The target is a DUF192 domain-containing protein from Alphaproteobacteria. Its binding site consists mostly of loops, which present several prolines, exposed backbone groups, tyrosines and arginines.

Target sequence: MKRLRVAACALFLVTAAACAQQSETPGPSGESVGPNAETEVLTIESANGPVRFNVEIADDENERQHGLMYRSPLPDDRGMLFHFQEPEHASFWMRNTPSSLDIIFIGVDGRILNIAERTTPYSEAPIPATGLTRGVLEIRAGRAAELGIRAGDRVRHRIFPG

The starting binder is a helical minibinder of 77 residues: SEIEMFRADMNEQLRRGYMDEEQAIEAAINFAKIIFGGEPDISREELEELARRFILGDDEEAERAAAELKRQFARSQ

A model of the two together, with the target as the first chain:
Amino acid sequence: MKRLRVAACALFLVTAAACAQQSETPGPSGESVGPNAETEVLTIESANGPVRFNVEIADDENERQHGLMYRSPLPDDRGMLFHFQEPEHASFWMRNTPSSLDIIFIGVDGRILNIAERTTPYSEAPIPATGLTRGVLEIRAGRAAELGIRAGDRVRHRIFPG
Amino acid sequence: SEIEMFRADMNEQLRRGYMDEEQAIEAAINFAKIIFGGEPDISREELEELARRFILGDDEEAERAAAELKRQFARSQ
Repeated sequence: MKRLRVAACALFLVTAAACAQQSETPGPSGESVGPNAETEVLTIESANGPVRFNVEIADDENERQHGLMYRSPLPDDRGMLFHFQEPEHASFWMRNTPSSLDIIFIGVDGRILNIAERTTPYSEAPIPATGLTRGVLEIRAGRAAELGIRAGDRVRHRIFPG
Repeated sequence: SEIEMFRADMNEQLRRGYMDEEQAIEAAINFAKIIFGGEPDISREELEELARRFILGDDEEAERAAAELKRQFARSQ
């Protein structure tokens, strides 16, 4: 009755909170995704060869106070990786997201399920994964197309066992 | 302000080619619904024209458009 559906549908609120929420800084741009953020290497095996991103990891459901931050677009080599410790049929939206993004849904086997390219900021339209999702990678808008990243490509990172 | 930061963010992304004008206009309408609430009692076309002036106009035109958007949403309260 209730919590399961909310969990399946509501997890897509995590982008701003996972991206670099610092609840002690209510200022306009105090939150920074700067060079001091801890990142891990994630590799996508595209048809054009391996592509690497430095990703920040979001492991927890985060229902933090939204509206505490606004962000510039991500650098070309940066991303945010949302980890679903128990895979689920993820659905994301852009409600509190000021930057257009490419949203890459990654299945339990570490292969890309589907990609929502160039998402519209602040949209409340749900963006569903096409299957059970272990991770969601957000990168700046247009980057997936520039690099030839496609559904079915293998993603290598510690959250995708082999 | 939050409104000024939003406009700057949209114009930077337009400048970089990360979205097109139609997306920025839609984002402005989405943003207005979130921060002001409700739906204004004007046509979608009129709302899009205000959002276009807010995003693409010069600073004076954008300021007037933002004030008009705020007024339209306040009336629907």

On the binder's first helix, Phe6 rests on target Tyr122, Met10 rests on target Pro121, and Gln13 hydrogen-bonds to the target backbone at Pro98 and Ser100. The following loop, Gly17 to Met19, lies by target Ser100 and Arg118, and the second helix covers target Thr120 to Tyr122. All structures and binding outcomes here are predictions, with no experimental measurements behind them. Each variant carries binder mutations made on the parent, the best design so far, and is compared with it.

M10Q gives a predicted gain. In the first helix, Met10 packs against target Pro121, whereas glutamine hydrogen-bonds to the backbone of target Pro98. An amide probably suits this spot because it satisfies an exposed loop backbone. Elsewhere, binder Asp9 gains a salt bridge to target Arg71, and some packing shifts. The variant becomes the parent.

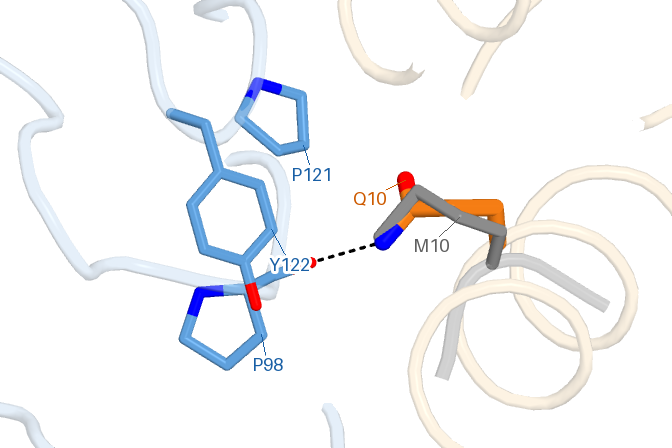
M10Q near target Pro98, Pro121 and Tyr122, with the old side chain gray, the new one orange and target residues blue. These views use one predicted model apiece and draw its polar contacts as dashes; the discussion ignores those that don't recur across predictions.

With F6W/E26A, predicted affinity falls sharply. The parent's Phe6 and Glu26 lie against target Tyr122 and Thr120, respectively, but the variant cannot be placed reliably. The larger indole may crowd the tyrosine, or alanine may leave the threonine uncovered; the two effects are not separated.

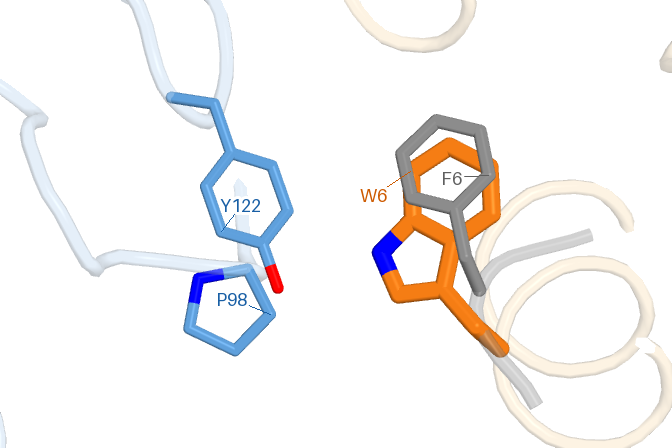
F6W beside target Pro98 and Tyr122.

M19I underperforms by a wide margin in silico. Met19, in the binder loop, touches target Ser100 and Pro121, and no convincing complex forms after the swap. A side chain branched close to the backbone may fit this particular parent less easily than flexible methionine.

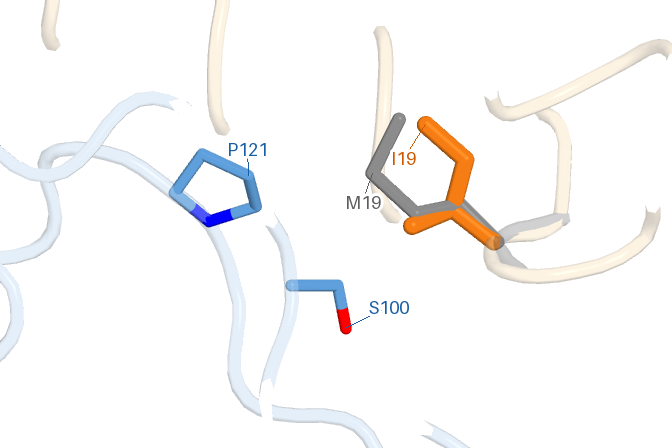
M19I overlaid on the parent's pose, with target Ser100 and Pro121.

Predicted binding is stronger for D9L/I34R. Binder position 9 trades its salt bridge to target Arg71 for leucine packing on target Ser72, Pro73 and Pro98. On the second helix, Arg34 keeps isoleucine's contact with target Tyr122 and adds hydrogen bonds to target Asn96 and the Arg95 backbone. Leucine plausibly suits the nonpolar proline rings, while arginine offers a long stem and a polar tip. Either could drive the gain, and both pass into the new parent.

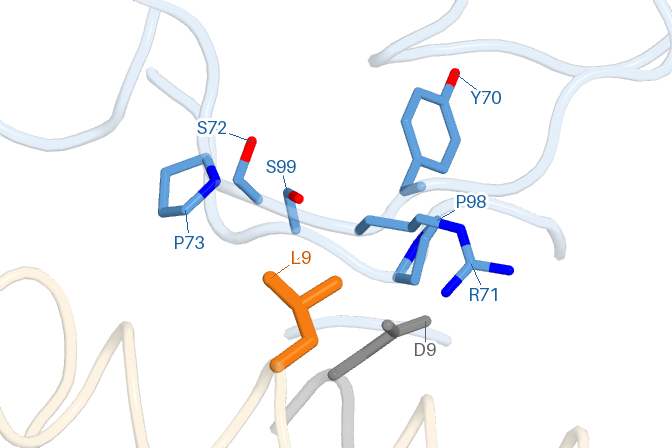
D9L among target Arg71, Ser72, Pro73 and Pro98.

R16E/E48R/D59P leaves predicted affinity about where it is. Binder Arg16 leans on target Pro73 and glutamate does not, which suggests that this contact is dispensable. Positions 48 and 59, in the binder's third and fourth helices, have no lasting target contact before or after. The parent is retained.

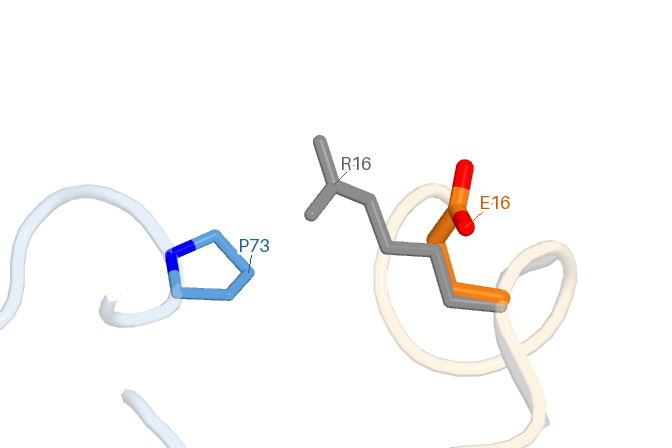
R16E next to target Pro73.

E12Q/E26T/R34D brings a large predicted loss, and its placement on the target is uncertain. In the parent, Glu12 touches target Pro73, Glu26 touches target Thr120, and Arg34 engages target Arg95, Asn96 and Tyr122. Aspartate lacks arginine's reach and hydrogen-bond donors, making it a reasonable suspect, though the other mutations may contribute.

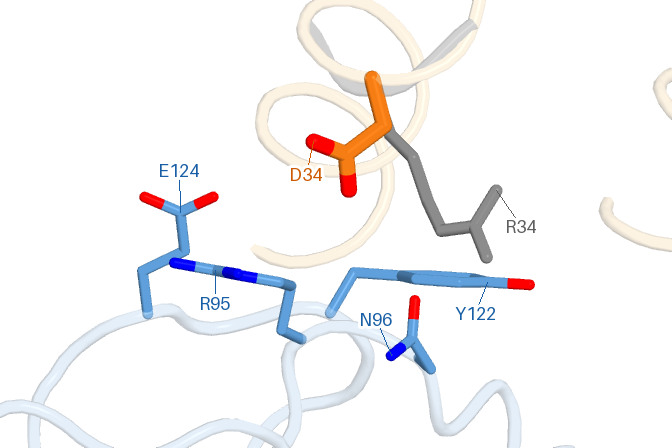
R34D superimposed on the parent's pose, near target Arg95, Asn96, Tyr122 and Glu124.

M5F/N11Q performs much like the parent in silico. On the first helix, Met5 only grazes target Arg71, while phenylalanine settles against it. Binder position 11 has no persistent partner with either amide. The fuller contact brings no evident advantage, and the variant is set aside.

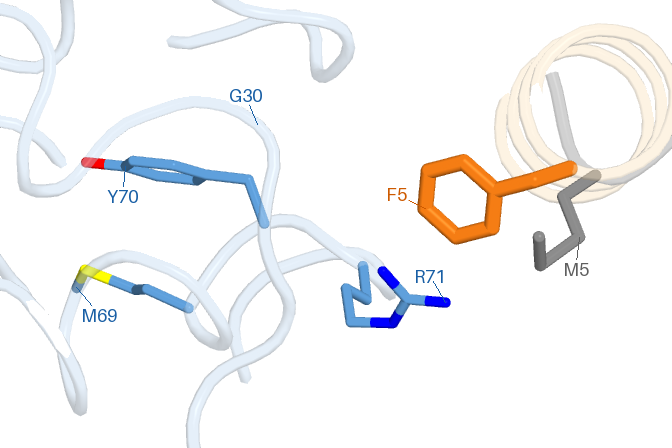
M5F with target Met69, Tyr70 and Arg71.

For M5F/A74G, predicted binding is again essentially unchanged. Binder Phe5 now reaches target Pro98 as well as Arg71, while position 74, on the fourth helix, stays out of the interface. Covering more surface is apparently not enough here, so the parent stands.

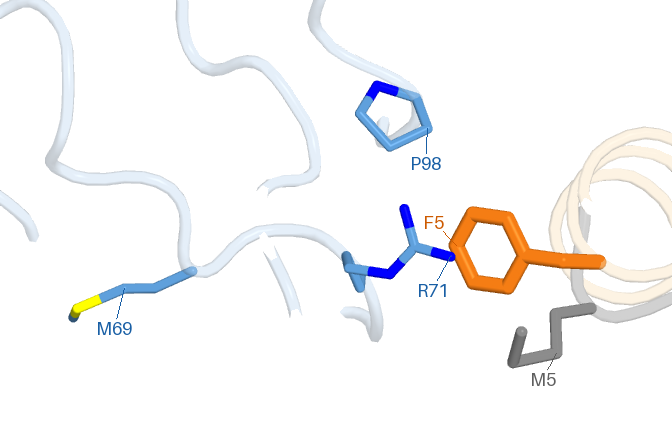
M5F with target Met69, Arg71 and Pro98.

Predicted affinity falls with Q13M/R16N. Binder Met13 packs against target Ser99 and Ser100 but cannot reproduce glutamine's hydrogen bonds to the target backbone at Pro98 and Ser100. Binder Asn16 gives up the contact with target Pro73. Since an earlier variant sheds that contact without apparent cost, the missing hydrogen bonds are the likelier cause.

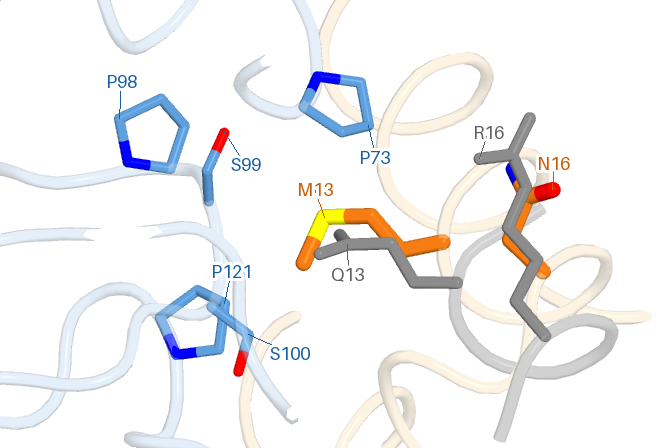
Q13M and R16N near target Pro73, Pro98, Ser99 and Ser100.

L9F/R16L/F31K underperforms in silico. Binder Phe9 spreads beyond leucine's footprint to target Tyr70, Arg71 and Ser99, Leu16 still meets target Pro73, and Lys31 still meets target Tyr122. However, binder Arg34 shifts its packing from target Tyr122 to Arg95, and binder Met19 leaves target Ser100. Extra bulk at position 9 may displace the binder, or lysine may be a poorer partner for the tyrosine than an aromatic ring.

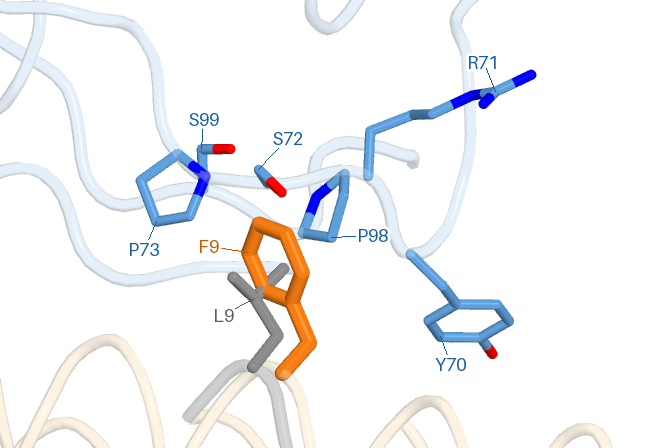
L9F among target Tyr70 to Pro73, Pro98 and Ser99.

M5F/M19I/E48R outperforms the parent in silico and replaces it. Binder Phe5 lies against target Arg71 and Pro98, Ile19 only brushes target Ser100, Arg118 and Pro121, and Arg48 makes no stable contact. Binder Glu2 gains a salt bridge to target Arg71 and Gln10 gains packing on target Pro121, while Leu9 leaves target Ser72. M5F and E48R have each appeared in neutral variants, and M19I alone gives a large predicted loss on an earlier parent. Their effects therefore seem to depend on context, and the contacts do not single out a cause.

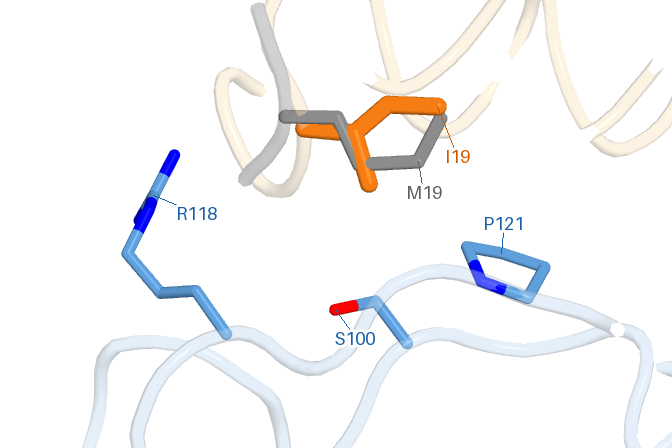
M19I beside target Ser100, Arg118 and Pro121.

With E2D/L9I/I19Q, predicted binding is far weaker, and no dependable bound arrangement emerges. Shortening binder Glu2 could strain its salt bridge to target Arg71, and isoleucine may fit target Pro73 and Pro98 less well than Leu9 does. Glutamine also makes the lightly engaged loop position polar. Their separate costs are unknown.

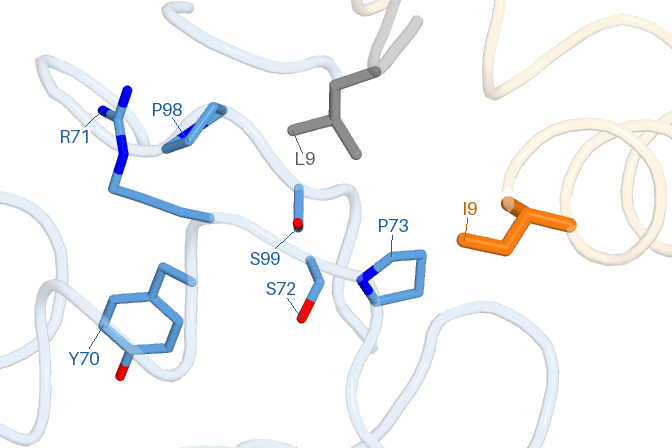
L9I mapped onto the parent's pose, with target Arg71, Ser72, Pro73 and Pro98.

Q10L/F31A produces a steep predicted loss. Binder Leu10 still touches target Pro121 but cannot hydrogen-bond to the Pro98 backbone, and binder Ala31 offers target Tyr122 only a methyl group in place of a ring. The binder also loses the Glu2 salt bridge, Phe5 packing on target Pro98, and an Asn30 hydrogen bond to the target Pro121 backbone. This fits the earlier preference for glutamine at position 10, although F31A may matter as much.

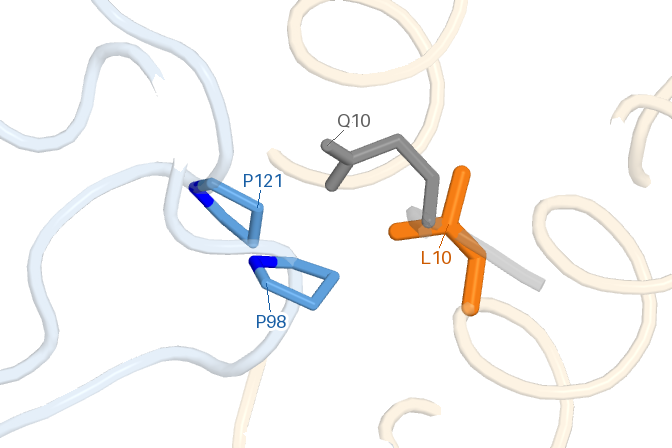
Q10L near target Pro98 and Pro121.

Predicted affinity falls a long way for L9S/Y18D. Binder Ser9 merely skims target Arg71 and Pro98, leaving leucine's proline patch largely uncovered. In the binder loop, Asp18 touches target Ala141 and bonds through its backbone to target Ser100, but tyrosine's packing on target Pro73 and Arg140 is gone, as is the Glu2 salt bridge. A negative charge near target arginines apparently does not make up for the lost packing.

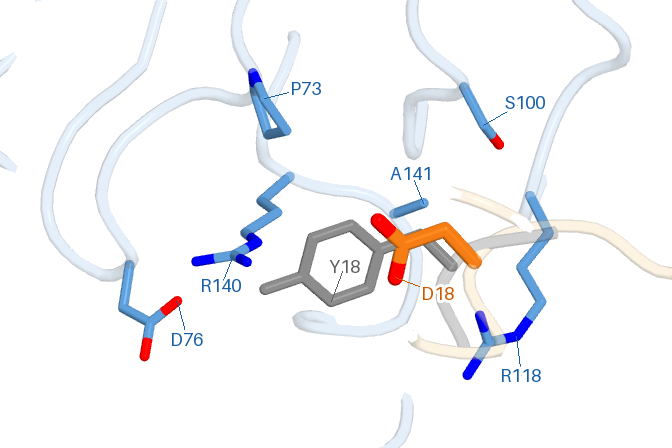
Y18D among target Pro73, Ser100, Arg118, Arg140 and Ala141.

Y18F is roughly level with the parent in silico. Phenylalanine keeps the ring against target Pro73 and Arg140 and adds Ala141, though the backbone hydrogen bond to target Arg118 drops out. This lone mutation suggests that the hydroxyl contributes little. The parent keeps Tyr18.

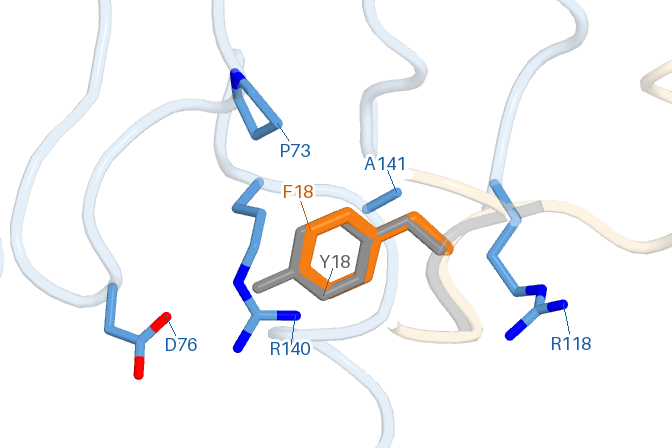
Y18F among target Pro73, Arg118, Arg140 and Ala141.

E12D/R16M/A27V underperforms heavily in silico. Binder position 12 has no sustained contact in either design, and position 16 loses only a glancing touch on target Pro73. Val27, like alanine, sits on target Pro121, and its extra bulk may push the second helix outward. Consistent with a shift, binder Gln10 loses target Pro121, Phe5 loses target Pro98 and the Glu2 salt bridge breaks, but A27V is not tested alone.

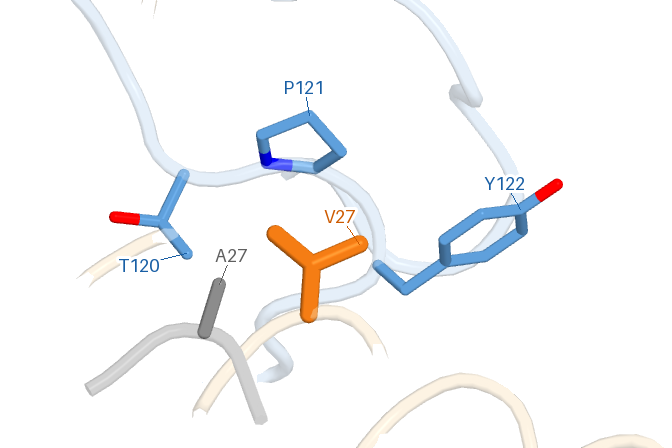
A27V facing target Thr120, Pro121 and Tyr122.

A large predicted loss follows Y18T/E26Q/A27E, with no trustworthy model of the complex. Threonine removes the binder ring that lies on target Pro73 and Arg140, glutamine neutralizes the side chain by target Thr120, and glutamate puts bulk and charge where alanine meets target Pro121. The first and last look the most disruptive on chemical grounds.

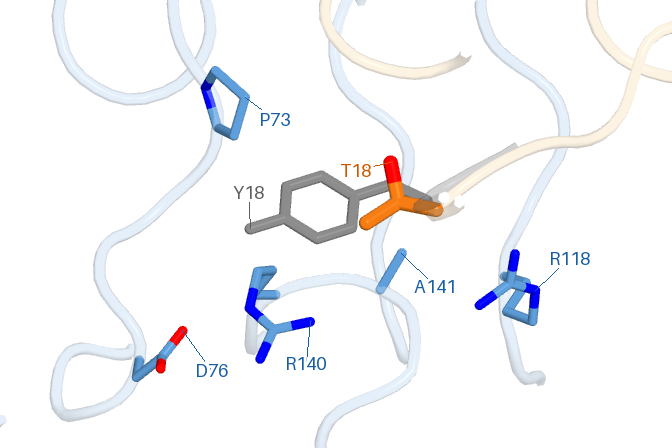
Y18T placed on the parent's pose, near target Pro73, Arg118 and Arg140.

F5R/Q13A/Y18V makes predicted binding much weaker. Binder Arg5 loses the packing on target Arg71 and Pro98, perhaps through charge repulsion, and Ala13 cannot supply glutamine's hydrogen bonds to the target backbone. Val18 keeps its own backbone bond to target Arg118 but none of the ring's packing. With these contacts removed together, the cost cannot be apportioned.

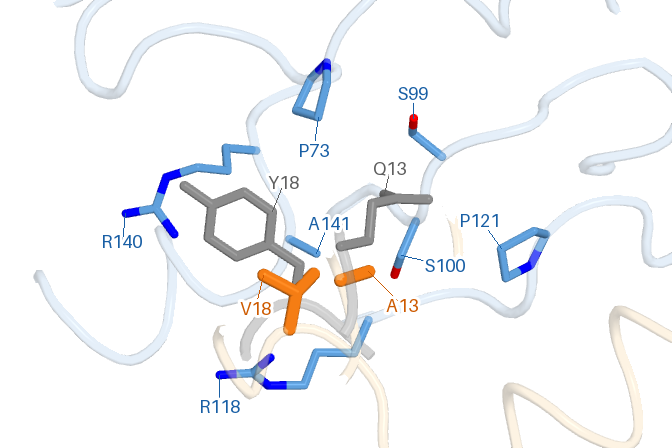
Y18V and Q13A with target Pro73, Ser99, Ser100, Arg118 and Arg140.

For G17W/E26N/R34I, predicted affinity falls steeply, and the binder finds no well-defined position. The parent's Gly17 bonds through its backbone to target Arg118, in a loop that may not accommodate tryptophan. Asparagine shortens the side chain on target Thr120, and isoleucine cannot make arginine's hydrogen bond to target Asn96. Earlier parents dock with Ile34, so that reversion seems unlikely to be the whole explanation.

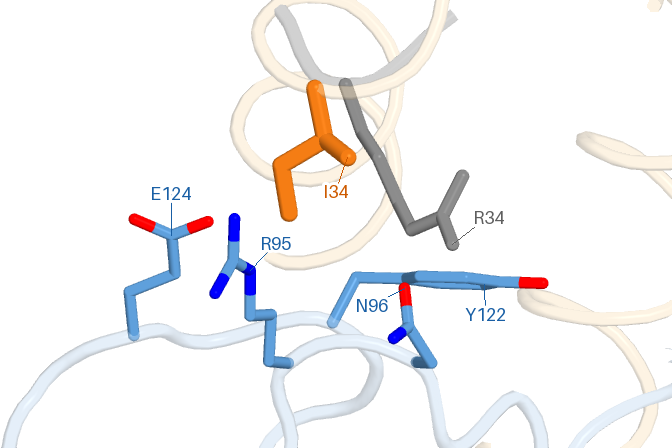
R34I overlaid on the parent's pose, with target Arg95, Asn96 and Tyr122.

The best design overall is the standing parent, M5F/D9L/M10Q/M19I/I34R/E48R relative to the start. Its predicted binding is far stronger than the starting binder's, and its interface is modelled with confidence.

Final sequence: SEIEFFRALQNEQLRRGYIDEEQAIEAAINFAKRIFGGEPDISREELRELARRFILGDDEEAERAAAELKRQFARSQ

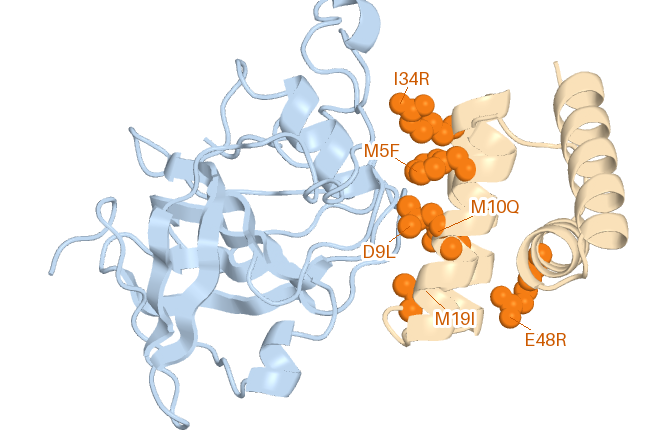
The final complex, with the target pale blue, the binder pale orange and side chains that differ from the start as orange spheres.

The predictions favor a binder that hydrogen-bonds to this target's loops while covering their prolines. Glutamines at binder positions 10 and 13 meet the target backbone at Pro98 and Ser100, and Arg34 reaches target Asn96. The binder's Gly17 and Tyr18 backbone, together with Gln23 and Asn30, bonds along target Arg118 to Pro121. Of the adopted mutations, only M10Q shows a predicted gain in isolation.

For packing, they favor leucine at binder position 9 against target Pro73 and Pro98, tyrosine or phenylalanine at 18 against target Pro73 and Arg140, and a small alanine at 27 against target Pro121. Binder Phe6 and Phe31 sit on target Tyr122, Glu26 on target Thr120, and Glu2 and Phe5 on target Arg71. Isoleucine at binder position 19 appears acceptable only in some backgrounds.

The changes to avoid, inferred mostly from combined mutations, are nonpolar replacements for the binder's glutamines at 10 and 13, loss of the ring at 18 or 31, added bulk at 6, 9, 17 or 27, and aspartate at 34. Every variant that replaces Glu26 also shows a large predicted loss, though always alongside other mutations.